# A minibinder against the Por secretion system C-terminal sorting domain of Kaistella antarctica

Target sequence: MLSNGSSIKSNLIIYRDGNDFVLKSNSKIITGLEVYDASGRLLIQLKPNQKETRIDASAFVNGTYVLRIDQEGTLVTKKIIK

Starting binder: DFLSFFPFKTSDPLGRRFYLRIREVLRELRREVRENGPDSREARRLIRLLRRLQSILENFDEDVVVQ

This is the structural model for those sequences.
Amino acid sequence: MLSNGSSIKSNLIIYRDGNDFVLKSNSKIITGLEVYDASGRLLIQLKPNQKETRIDASAFVNGTYVLRIDQEGTLVTKKIIK
Amino acid sequence: DFLSFFPFKTSDPLGRRFYLRIREVLRELRREVRENGPDSREARRLIRLLRRLQSILENFDEDVVVQ
């Protein structure tokens, strides 16, 4: 929970659970979620329409990934490291 | 150069990679428009991708540490 506090654009908790990255929103529904690699190529595109969703990262190589997250029209970008 | 116009940290090479990706997509879009016009399905797809990449740079937040 340490790194996802005070952001005024989102109330998101993101953490790794085994082979998954788990996203939890405290307030708004996650209406869109995209995962890009470090070269800006789209890997995964989902429309979860839930407050919680999971990304299966078992096939991801170690490295940096970028999440584009849409919470009912509020857009935020998060960098994650596997 | 073009990077001097975008507000992101100079120590973050990820921003530079996404900027270069945007330029790559722009080149593809220009080619598609020249060949098939601005209203083709592929041109619309490239425009949507471009908007997503732009929003990534515009809404870049501080790192979220994932274990």

All structures and effects on binding described here are computed predictions, best read as reasonable guesses rather than measurements.

## Helix 2 and the following loop

The first variant changed the starting binder, the initial template, by Ser55→Arg. This helix 2 serine hydrogen-bonded to the target's Arg68. Judged against the template, predicted binding was greatly diminished. No reliable bound arrangement emerged, perhaps because a long, positive side chain sat badly beside another arginine.

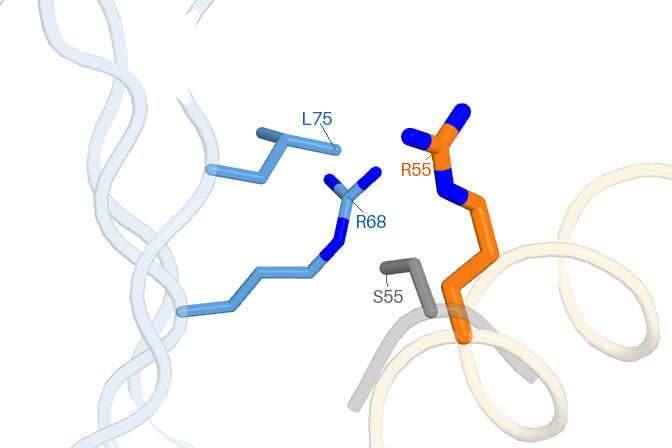
Ser55→Arg near the target's Arg68 and Leu75, with the old side chain gray, the new one orange and target residues blue. Each close-up shows one of several predicted models, with close polar atoms joined by dashes; the discussion ignores those that don't recur across predictions.

Ser55→Thr altered the same partner of Arg68. In a word, the prediction was neutral. Threonine kept the hydrogen bond and added contact with the target's Leu75, suggesting that a small hydroxyl side chain sufficed. Serine stayed in the template.

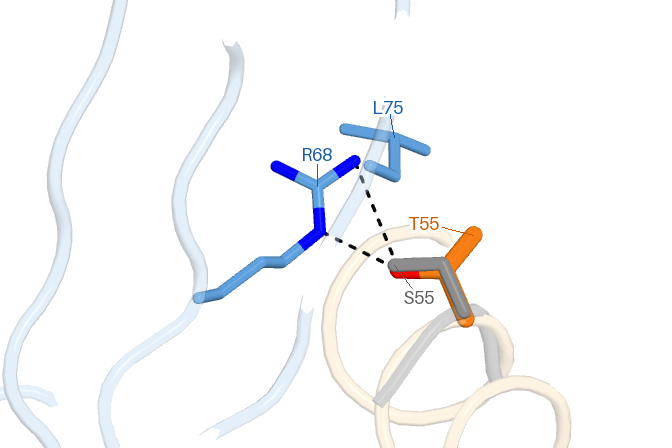
Ser55→Thr near the target's Arg68 and Leu75.

Asp61→Thr replaced a loop residue that paired its backbone with the target's Thr77 and formed a salt bridge with Lys78. Computationally, this variant bound comparably to the template and was not kept. Threonine hydrogen-bonded to the Thr77 backbone, while the salt bridge and some helix 2 contacts disappeared, so that charge pair seemed dispensable.

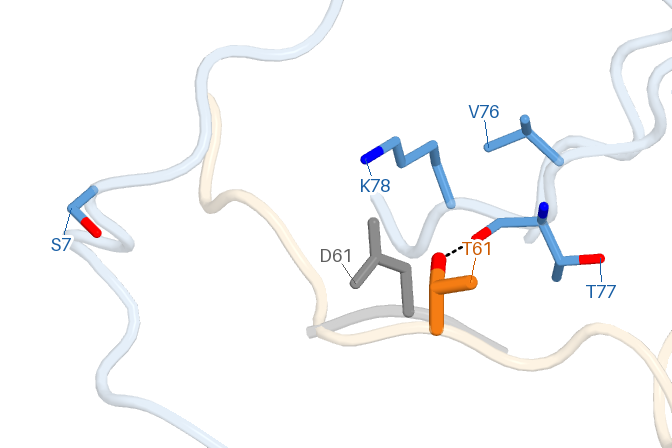
Asp61→Thr near the target's Val76, Thr77 and Lys78.

## Helix 1 and the binder's tip

Glu24→Leu changed a helix 1 residue with no persistent target contact. Predicted binding went down. Leucine found no partner either, and although the binder's Phe60 reached the target's Lys79, its Arg21 lost a hydrogen bond to the target's Gly40 backbone. Glutamate may have helped position that arginine.

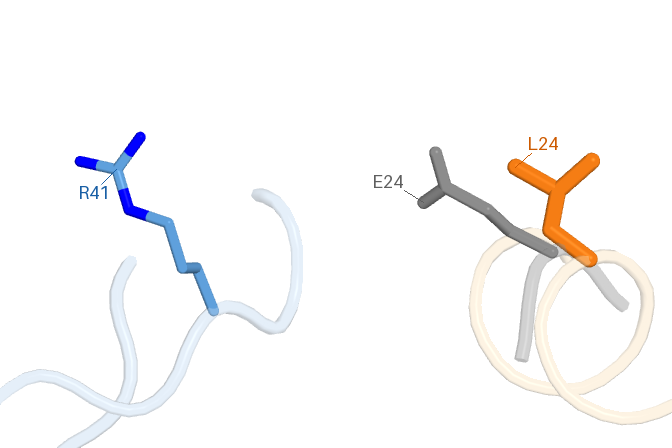
Glu24→Leu near the target's Arg41.

Phe18→Leu removed a helix 1 ring that rested against the target's Tyr36, Gly40 and Val66. With this change, the binder was predicted to rank far below the template. The complex could not be modelled with confidence, hinting that hydrophobicity alone was insufficient here.

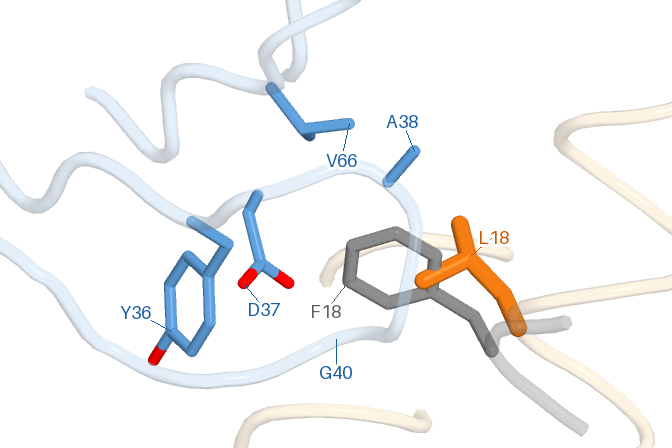
Phe18→Leu among the target's Tyr36, Gly40 and Val66.

Phe18→Val put a shorter, branched side chain over the same patch. It was predicted to leave a far poorer binder. Again there was no trustworthy placement; valine probably could not span the surface the ring had covered.

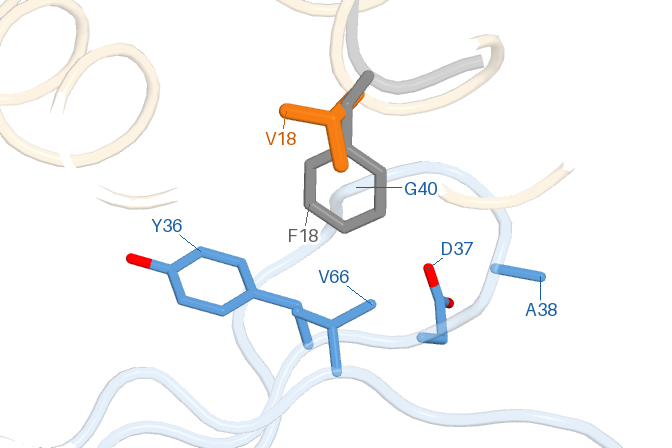
Phe18→Val among the target's Tyr36, Gly40 and Val66.

Gln67→Glu changed the binder's C-terminal residue, which lay against the target's Arg16. Predicted binding was essentially unchanged, and glutamine stayed. Despite its complementary charge, glutamate made no lasting contact, possibly because the chain end was mobile.

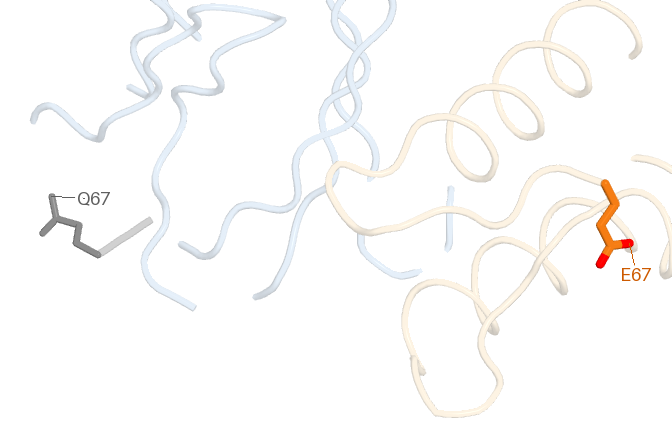
Gln67→Glu, with the old binder laid onto the new pose and no target residue close enough to draw.

Phe18→Ser exchanged the ring over the target's Tyr36, Gly40 and Val66 for a small polar group. The predicted verdict was far worse. No convincing complex formed, presumably because serine left this largely nonpolar patch uncovered.

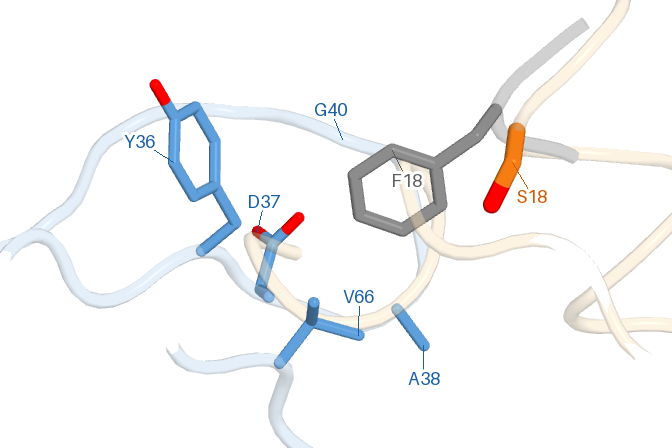
Phe18→Ser, laid onto the earlier design's pose, near the target's Tyr36, Gly40 and Val66.

Phe18→His offered that patch a smaller, polar ring. Computationally, it bound far less favorably than the template. Its position on the target was uncertain too, suggesting that an aromatic ring also needed suitable size and nonpolar character.

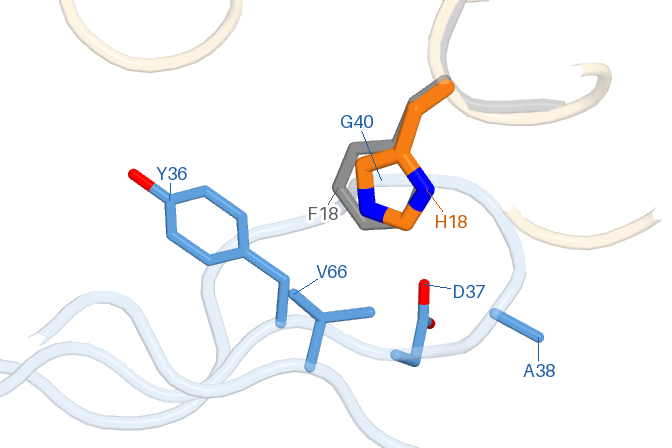
Phe18→His among the target's Tyr36, Gly40 and Val66.

## Around the target's Tyr36 and Lys78

Leu53→Met changed a helix 2 residue that leaned on the target's Tyr36. Modelled binding fell. Methionine did not hold that contact; the binder's Arg21 left Gly40 and its Arg52 lost packing with Glu34, while residues 59 to 61 gained contacts along the target's strand. Branched leucine may have seated the helices better than flexible methionine.

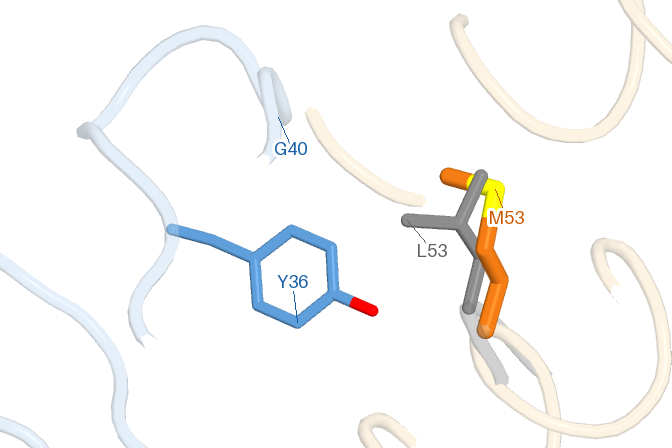
Leu53→Met near the target's Tyr36 and Gly40.

Val64→Asp altered the binder's short strand, where valine touched the target's Lys78 and paired backbones with Lys79. With it, the binder was predicted to rank above the template, and it became the new template. Aspartate had no consistent contact, although the binder's Val65 now met Lys79. A negative charge near these lysines, or a shifted strand, might have helped, but the contacts did not settle it.

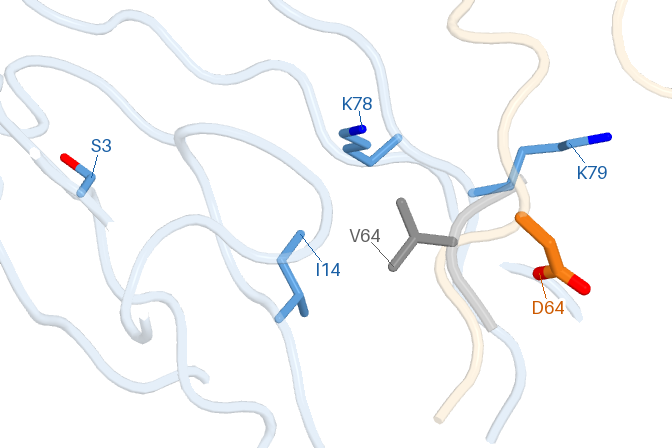
Val64→Asp near the target's Ile14, Lys78 and Lys79.

Arg52→Leu replaced a helix 2 residue that lay against the target's Glu34 and Arg68, forming a salt bridge with the former but crowding the latter's like charge. The result was a poorer predicted binder. Leucine touched both but could offer neither a polar bond. The binder's Asp64 gained a salt bridge with Lys78, while contacts with the target's Leu75 and Thr77 were lost. Removing the repulsion was apparently not enough.

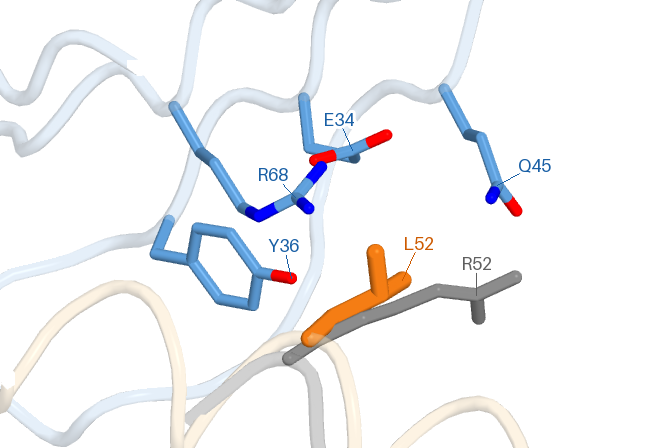
Arg52→Leu near the target's Glu34, Tyr36 and Arg68.

## The helices and the C-terminal tail

Phe18→Trp enlarged the ring facing the target's Tyr36, Gly40 and Val66. Judged against the template, predicted binding dropped sharply. Tryptophan kept those contacts and hydrogen-bonded to the target's Ala38 backbone. Yet despite gains elsewhere, the binder's Leu53 left Tyr36, and Arg52 lost its packing with Glu34 and Arg68. The larger ring may have displaced helix 2, making phenylalanine the best fit among the residues tried.

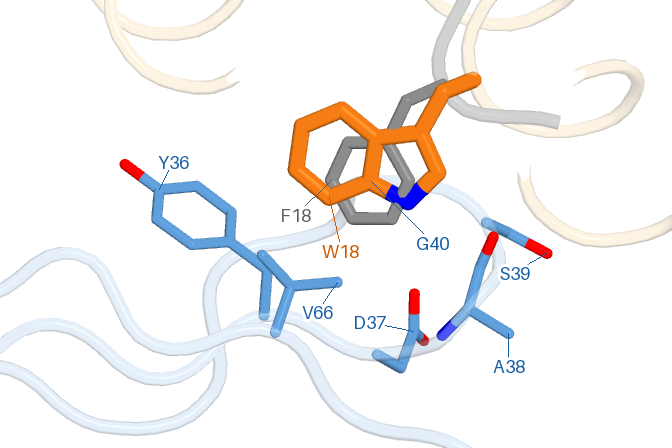
Phe18→Trp near the target's Tyr36, Ala38, Gly40 and Val66, with the old binder laid onto the new pose.

Gln67→Glu was tried on the Asp64 template, where glutamine only grazed the target's Arg16. The prediction, in a word, was neutral, and the change was dropped. Glutamate merely brushed the target's Ile81, consistent with a peripheral position.

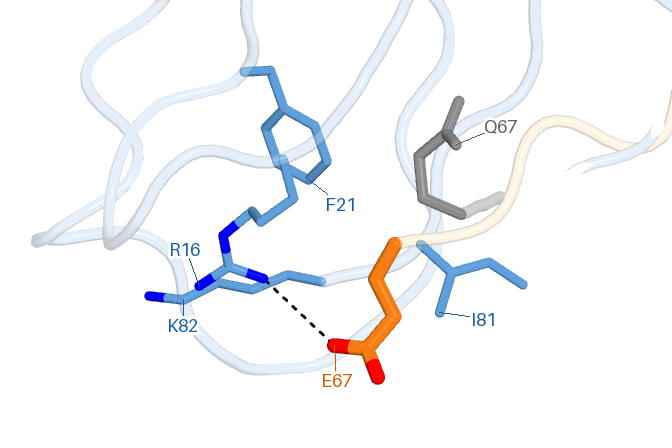
Gln67→Glu near the target's Arg16 and Ile81, with the old binder laid onto the new pose.

Arg52→Ser shortened the side chain that paired with the target's Glu34 and crowded Arg68. Computationally, this variant bound more favorably, and it became the template. Serine hydrogen-bonded to Glu34 and still touched Arg68. It probably relieved the repulsion while preserving a polar partner for Glu34, which leucine could not do.

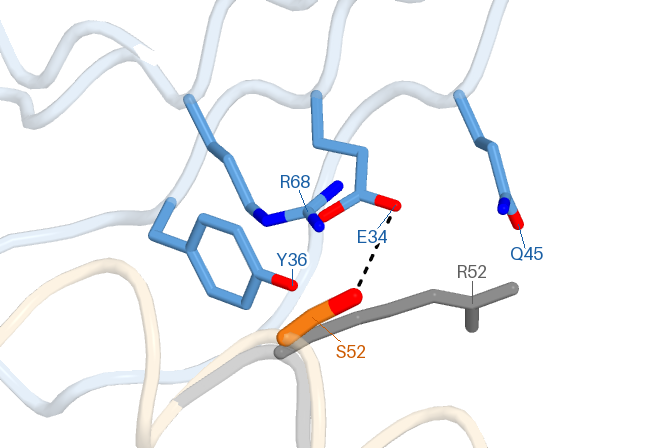
Arg52→Ser near the target's Glu34, Tyr36 and Arg68.

## The target's Gly40 loop and Lys79

Arg21→Ala truncated a helix 1 side chain that covered the target's Gly40 and hydrogen-bonded to its backbone. Predicted binding went down steeply. Alanine only skimmed Ser39 and Gly40, and the binder's Ile56 traded its backbone hydrogen bond with Thr77 for contact with the target's Val66. Arginine's reach and hydrogen bonding likely anchored this edge.

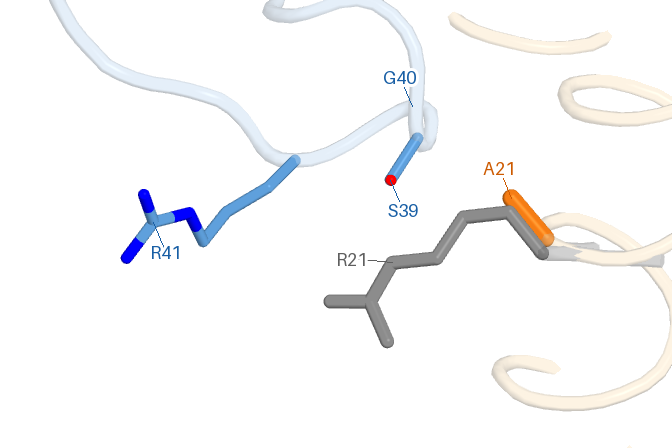
Arg21→Ala near the target's Ser39, Gly40 and Arg41.

Phe60→Trp enlarged a loop residue resting against the target's Thr77 and Lys79. With it, the binder was predicted to rank above the template, which it replaced. Tryptophan kept both contacts and reached the target's Val66, while the binder's Asp61 gained a backbone hydrogen bond with Lys79. The broader ring probably covered this surface more fully.

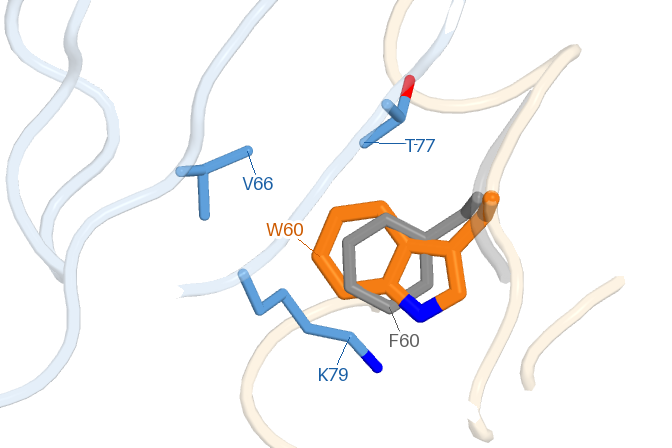
Phe60→Trp near the target's Val66, Thr77 and Lys79.

Trp60→Asp swapped that ring, spanning the target's Val66, Thr77 and Lys79, for a short acid. This was predicted to leave a poorer binder, so tryptophan stayed. Aspartate formed a salt bridge with Lys79, but the ring's packing vanished, as did backbone hydrogen bonds from the binder's Ile56 and Asp61. Surface coverage seemed to matter more than charge pairing.

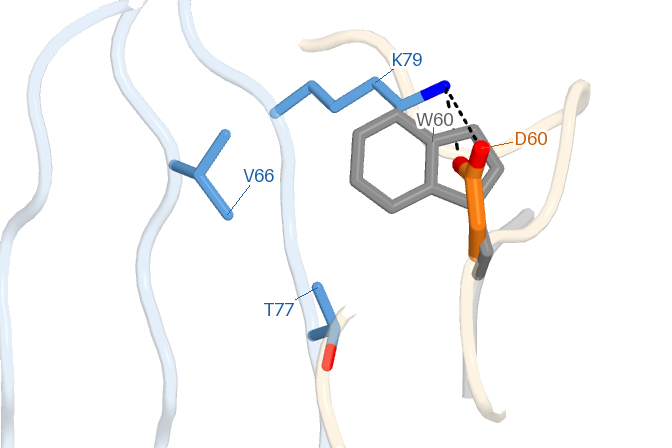
Trp60→Asp near the target's Val66, Thr77 and Lys79.

## What the target asks of a binder

The best design carried Val64→Asp, Arg52→Ser and Phe60→Trp. It was predicted to bind far better than the start, with a confidently modelled interface.

Final binder: DFLSFFPFKTSDPLGRRFYLRIREVLRELRREVRENGPDSREARRLIRLLRSLQSILENWDEDDVVQ

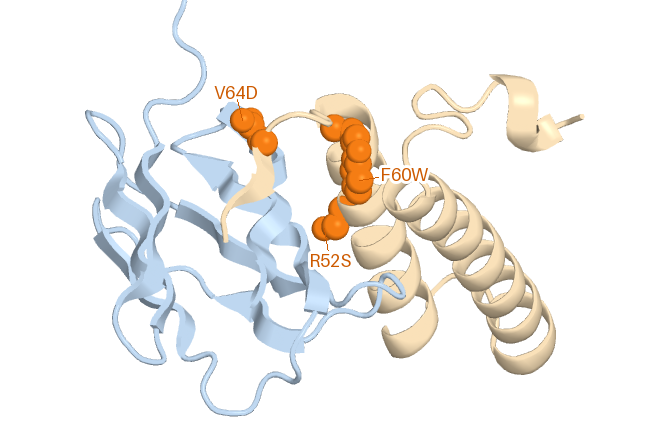
The whole final complex, target pale blue and binder pale orange, with side chains that differ from the start as orange spheres.

The predictions favored well-fitted nonpolar cover for the target's Tyr36 and Val66: phenylalanine at binder position 18, leucine at 53 and tryptophan at 60. Around that core, they favored arginine at 21 for the target's Gly40 backbone, serine at 52 for Glu34, and serine or threonine at 55 for Arg68.

Aspartate was preferred at binder position 64. In the final model it formed a salt bridge with the target's Lys78, while the binder's Val66 paired backbones with Lys79 and Ile81. Positions 61 and 67 tolerated the changes tried.

The predictions argued against resizing the binder's Phe18, truncating Arg21, placing arginine beside the target's Arg68, or trading the ring at 60 for a charge. Leucine at binder positions 24 or 52 and methionine at 53 were also disfavored, and each disturbed contacts beyond the changed residue.